Nanobody variants against the endoribonuclease YbeY

The target was YbeY from the Parcubacteria group, possibly a single domain of the protein. The nanobody's site lay across helical segments and neighboring loops, with a mix of hydrophobic residues, histidines and charged side chains.

Target sequence: MIRVIVRSKYRKYEKLEKEVRKAARAALGFLGKDNVSVEVNLVGNGEIKNLNRKFRKKNKVANVLSFSEPTGFPHPESRLCLLGEIYLAPDRVRAEGEELGRLAVHGVLHLLGFSHSREGDKMKMEKLEEKING

Starting nanobody: QVKLQESGGGLVQPGGSLRLSCASSVPISSIDVMGWYRQAPGKQRELVAGISSDGMIAYADSVKGRFTISRDDAKNTVFLQMNSLTTEDTAVYYCNALYLAGGRVRIYWGQGTQVTVSS

A model of the two together, with the target as the first chain:
Amino acid sequence: MIRVIVRSKYRKYEKLEKEVRKAARAALGFLGKDNVSVEVNLVGNGEIKNLNRKFRKKNKVANVLSFSEPTGFPHPESRLCLLGEIYLAPDRVRAEGEELGRLAVHGVLHLLGFSHSREGDKMKMEKLEEKING
Amino acid sequence: QVKLQESGGGLVQPGGSLRLSCASSVPISSIDVMGWYRQAPGKQRELVAGISSDGMIAYADSVKGRFTISRDDAKNTVFLQMNSLTTEDTAVYYCNALYLAGGRVRIYWGQGTQVTVSS
């Protein structure tokens, strides 16, 4: 079972929850995950900027932030392993001309430990972080 | 519809190398995630490696350090370089793609290419 819980900070974001849930669930299934849960929070630009500053030490509005839970494998029983939390800023995503579902997928990739693998990729990661956080 | 075509499979000795290719009918820059799966006889299909449109990568623990996934956007192709192969790597290898457009999620699979590691 894959469980994606989507919460909206403001009522205006509630209409976006279905799209976000579908995209995040599909990404988890595509990457072979089962018996997991993910929380996705739709927040304003101010809230995500404060999270970015407090936990990433960057004073910028971000599109998406992901906070992984410490490693824990789900038991083979039906218990769900919480992978972590994703925060999305729908107003920032729209302002940048991005699709919210795409950023939900990106958040899932971060929770699952996707990263750039080489020193040469360090510059690509920095550019990506600027775009996401920007 | 996205079409994916794998190539590069074959017979190789233990310790050998192969390079798999997955060609896409559309620009891979527009595909959100591409991956390699494998399925050995009598076993479930398992993820081997994944790569995102902006180049983020993850590997299964069983192949980490031996396999390298990469992409060439100009050729619309994703590659899997497989080194230090063992008989446990014998499987059909499938390329797949997750494509998100207009709020819809679509998943596409290639037909697979056989890799056989045998003395």

All structures and changes in binding described here were computed, and none was measured. Residues were numbered sequentially along each chain, not by an antibody scheme. Replacements were always in the binder, and each variant was compared with the baseline, the best design up to that point.

1. G35E/D54G changed a CDR1 glycine that grazed target F30 and a CDR2 aspartate at the edge of target H106, H116 and L128. The variant was expected to be a much weaker binder. It could not be placed reliably on the target. A glutamate may have crowded the aromatic ring, or the aspartate may have been needed near the histidines.

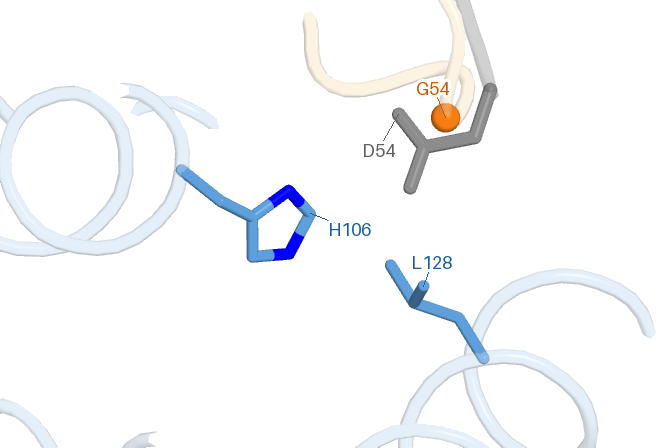
D54G near target H106 and L128, overlaid on the baseline pose, with the old side chain gray, the new one orange and target residues blue. Throughout, dashed lines are the polar contacts of just the one model drawn; some don't hold up in repeat predictions, and the text doesn't count them.

2. D32N/I107H replaced a CDR1 aspartate that formed a salt bridge with target R102 and a CDR3 isoleucine resting against target F30. A much weaker binder was predicted. The neutral asparagine only brushed R102, and the backbone of binder G102 lost its hydrogen bond to target E99. The histidine still met F30, but with a more polar surface. Either replacement could have been costly.

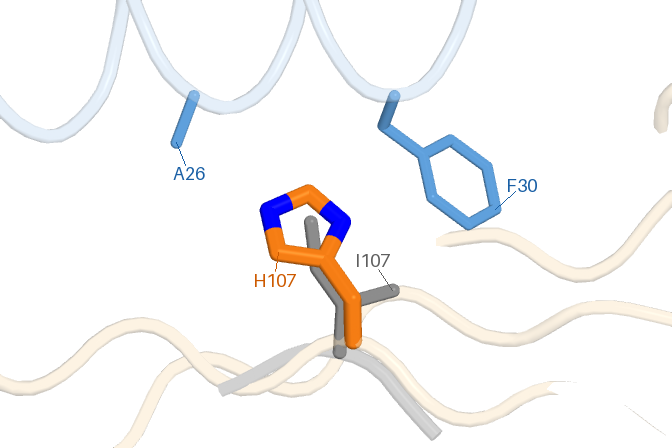
I107H beside target A26 and F30.

3. L100V shortened a CDR3 leucine that lay against target G101 and R102. This variant was expected to be a stronger binder and became the baseline. Valine kept those contacts, while binder L98 reached target V105, binder V105 reached target A23, and the backbone of binder G103 hydrogen-bonded to target E99. The smaller side chain probably let the loop settle closer to the helices.

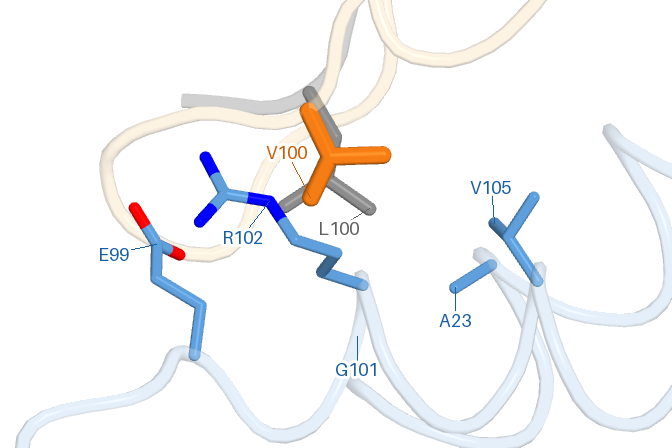
L100V with target A23, E99, G101, R102 and V105.

4. D54Y/I107L altered the aspartate whose backbone hydrogen-bonded to target H116 and the isoleucine against target F30. Predicted binding was far weaker, and no dependable complex emerged. Tyrosine may have been too bulky beside the histidines, or leucine's different branching may have fitted F30 poorly.

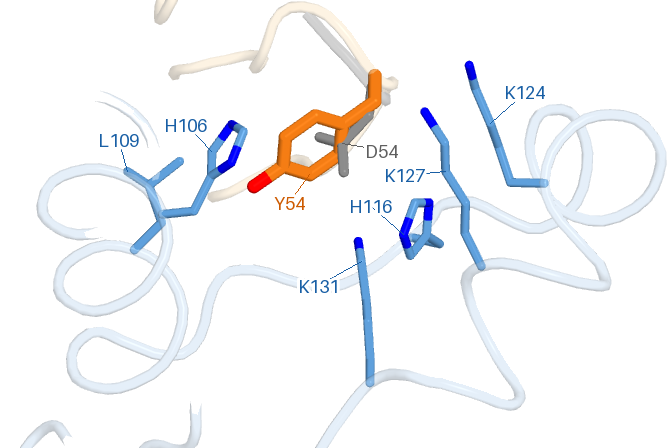
D54Y overlaid on the baseline pose, among target H106, L109, H116, K124, K127 and K131.

5. A58S added a hydroxyl to a CDR2 alanine that sat against target F114. That alone gave what was expected to be a much weaker binder, with no trustworthy placement on the target. The likely reason was that the hydroxyl had little room and no good hydrogen-bond partner beside the phenyl ring.

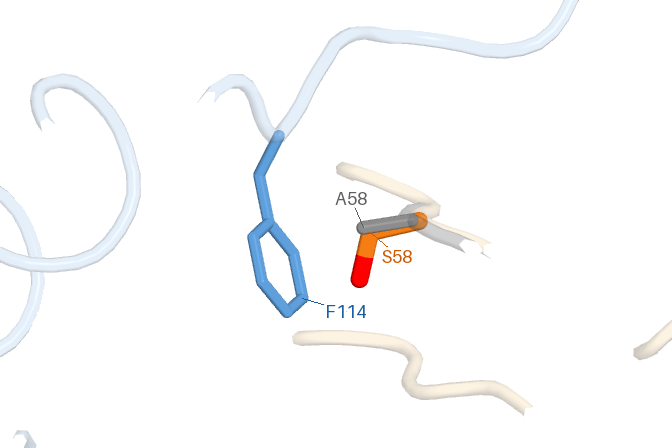
A58S next to target F114, overlaid on the baseline pose.

6. A58G/A101R removed the methyl group against target F114 and replaced a CDR3 alanine that skimmed target E99. The pair was expected to make a stronger binder, and both replacements were carried forward. Glycine only grazed F114, and arginine remained marginal to E99, forming no salt bridge. Binder V105 gained contact with target K22, while binder G103 lost its hydrogen bond to E99. Relief of crowding or loose charge attraction may have helped, but the contacts did not settle it.

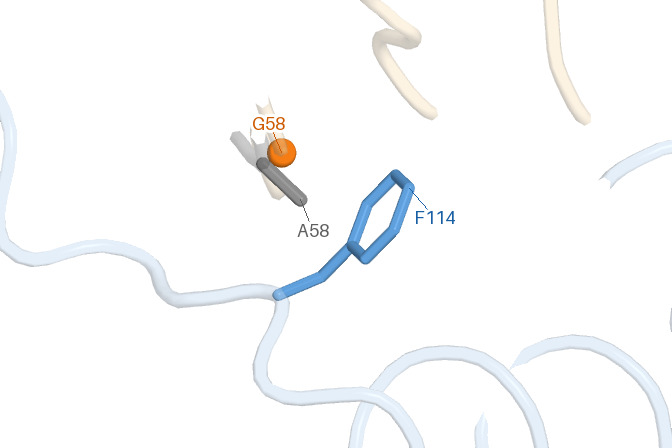
A58G beside target F114.

7. I107F put an aromatic ring in place of the isoleucine against target F30. The result was expected to be a weaker binder. Yet the ring touched both F30 and target A26, binder L98 also reached A26, and binder V100 reached target V105. The added contacts did not explain the loss, though the ring may have fitted less comfortably than isoleucine.

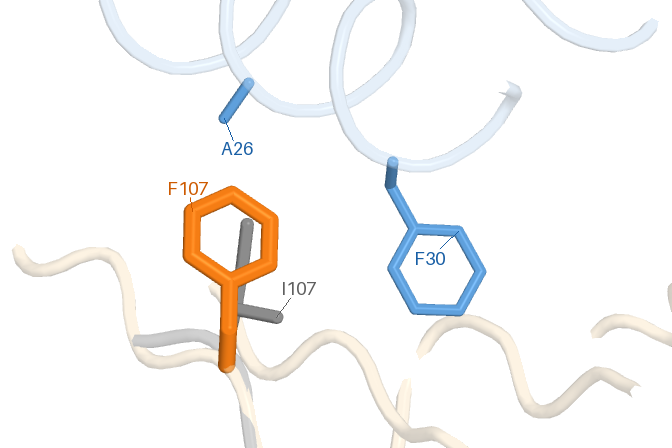
I107F with target A26 and F30.

8. A97I/G103S enlarged two CDR3 residues, an alanine that grazed target F30 and a glycine on the fringe of target E19, K22 and E99. Expected binding weakened. Isoleucine made no more of F30 than alanine had, while the serine's backbone hydrogen-bonded to K22 and binder S53 hydrogen-bonded to target R102. Strain in the loop, from added bulk or the loss of a flexible glycine, may have outweighed these bonds.

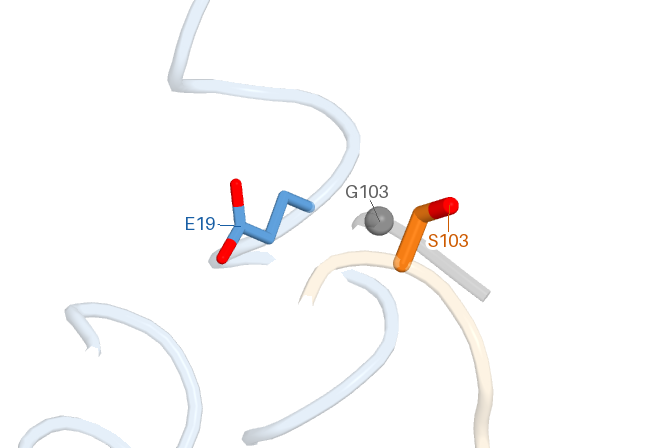
G103S near target E19.

9. D32E/S52G lengthened the acid that lay along target R102 in a salt bridge and trimmed a CDR2 serine just within reach of target L109. The variant was expected to bind about as well as the baseline, which was retained. Glutamate preserved the interaction with R102 and also met target V105, while glycine stayed peripheral to L109. This suggested that either acid could serve at position 32.

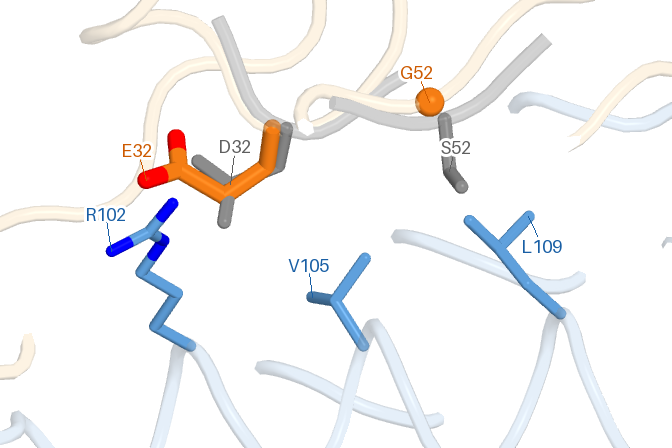
D32E and S52G with target R102, V105 and L109.

10. D54T/N96R replaced the aspartate, which in this baseline hydrogen-bonded to target H106 and H116, and a CDR3 asparagine against target F30. The prediction was for a much weaker binder. Threonine lost those hydrogen bonds, including the one from its backbone. Arginine still touched F30, but binder I107 no longer did, although binder G103 regained its bond to target E99. Lost histidine contacts and crowding around F30 were both plausible causes.

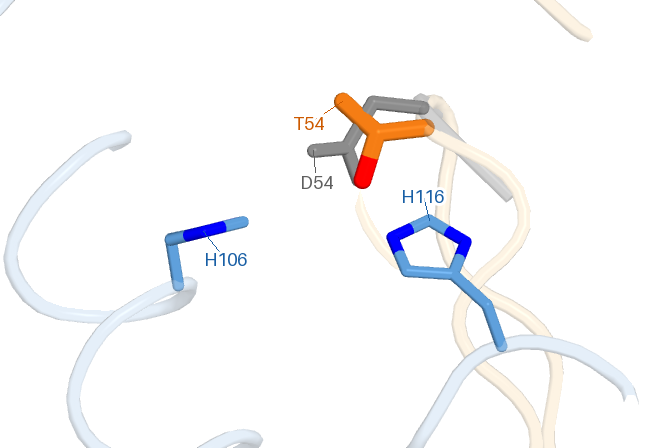
D54T beside target H106 and H116.

11. I57T changed a CDR2 residue whose backbone was hydrogen-bonded to the backbone of target S115. Predicted binding was essentially unchanged, and the replacement was not kept. Threonine preserved the bond, probably because a main-chain contact depended little on which beta-branched side chain was present.

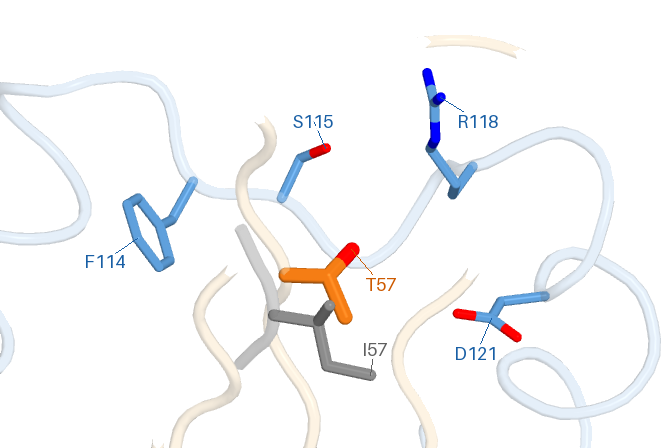
I57T with target F114, S115, R118 and D121.

12. S30R/Y59L replaced a CDR1 serine that brushed target R102 and a CDR2 tyrosine with no persistent target contact. This was expected to be neither a stronger nor a weaker binder, so the baseline stood. The arginine stayed marginal to R102, and the leucine made no steady contact either. Both positions seemed too peripheral to matter much.

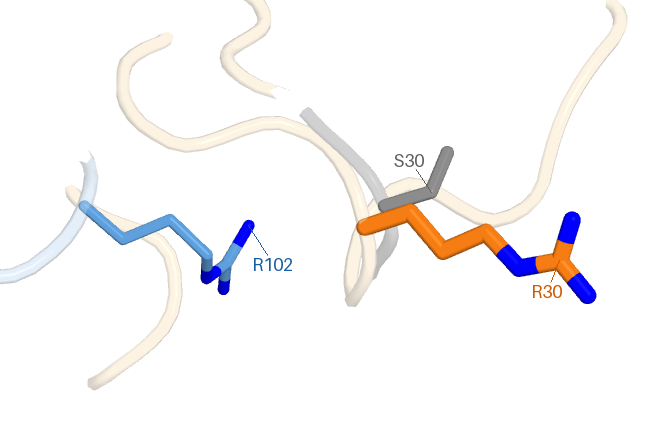
S30R near target R102.

13. N96E/I107F changed the asparagine and isoleucine that both rested against target F30. The variant was expected to be a far weaker binder, and its position on the target was unresolved. I107F alone had cost less in variant 7, so the glutamate appeared to add harm, perhaps by burying a charge beside the ring.

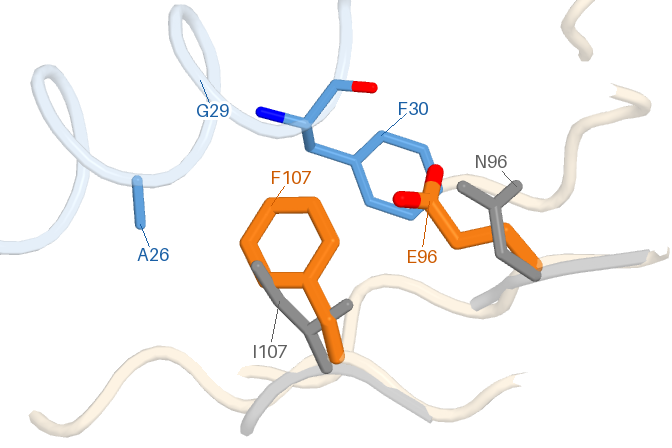
N96E and I107F overlaid on the baseline pose, with target A26, G29 and F30.

14. L98D put an acid in place of the CDR3 leucine nestled among target A27, F30 and V105. Expected binding fell sharply. The nanobody adopted a different pose, in which the aspartate formed a salt bridge with target R102 and a hydrogen bond with target H106. The hydrophobic patch probably could not accommodate a charge, and the new polar contacts did not compensate.

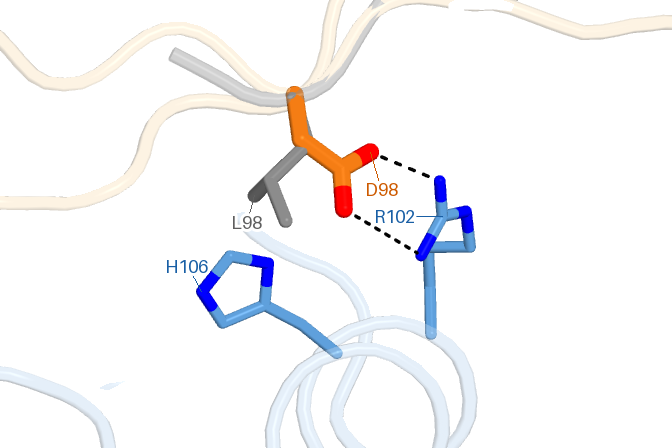
L98D with target R102 and H106, the baseline binder overlaid on the new pose.

15. G58L/R101G replaced the glycine that grazed target F114 and the arginine that skimmed target E99. A much weaker binder was expected, and no reliable pose was found. Together with A58S, this suggested little room at position 58, even for a hydrophobic group, although losing the arginine may also have contributed.

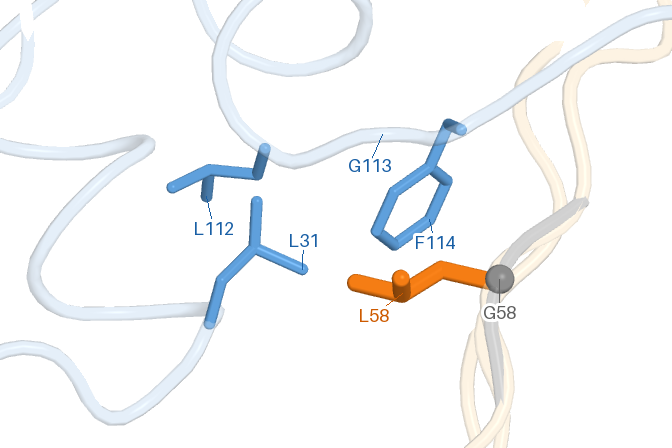
G58L overlaid on the baseline pose, near target L31, L112, G113 and F114.

16. V33I/Y99R extended a CDR1 valine lying against target F30 and L109 and replaced a CDR3 tyrosine without lasting target contact. The variant was expected to be a stronger binder and became the baseline. Isoleucine kept the valine's contacts and added target L31 and V105, while arginine made no steady contact. Binder L98 reached target A26, and binder G103 again bonded to target E99. Binder D32 lay less closely along target R102 but kept its salt bridge, and binder V105 left target K22. Better filling of the hydrophobic patch was a plausible reason, though neither replacement was tried alone.

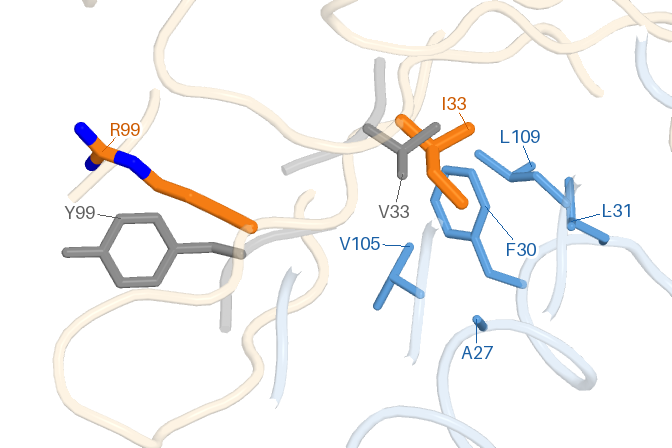
V33I and Y99R, with target A27, F30, L31, V105 and L109.

The best design overall was variant 16, carrying V33I/A58G/Y99R/L100V/A101R. It was expected to be a much stronger binder than the starting nanobody, and its interface was modelled with confidence.

Final nanobody: QVKLQESGGGLVQPGGSLRLSCASSVPISSIDIMGWYRQAPGKQRELVAGISSDGMIGYADSVKGRFTISRDDAKNTVFLQMNSLTTEDTAVYYCNALRVRGGRVRIYWGQGTQVTVSS

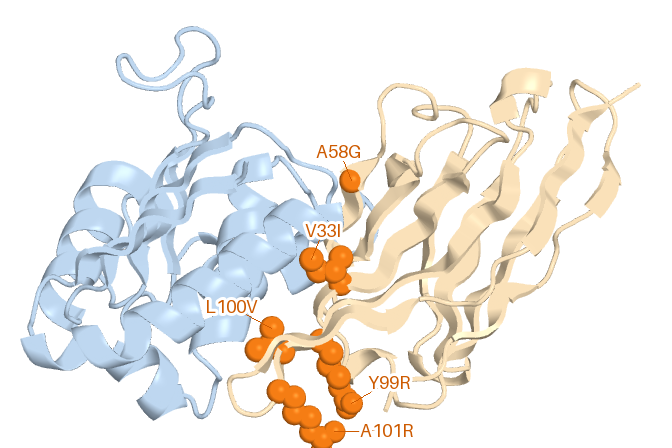
The whole final complex, with the target pale blue, the binder pale orange and side chains that differ from the start as orange spheres.

The predictions favored a close, largely aliphatic fit around target F30 and its hydrophobic neighbors. Binder I33, L98 and I107 supplied it, along with the neutral N96 and framework Y37, which also hydrogen-bonded to the backbone of target F30 and G32. Framework L47 covered target L31, and binder V105 covered target A23 and A26. Beside target G101 and R102, valine was preferred to leucine at binder position 100.

Around that core, the favored designs kept an acid at binder position 32 for target R102 and glycines at 102 and 103, whose backbones bonded to target E99. In CDR2 they kept D54 by the target's histidines, although it was never replaced alone, and M56 against target L109, H110 and F114 through H116. Position 57 worked through its backbone, and position 58 suited glycine or alanine.

The predictions argued against a charge at binder position 98 and probably 96, phenylalanine at 107, and anything larger than alanine at 58. Extra contacts or hydrogen bonds did not by themselves signal stronger predicted binding.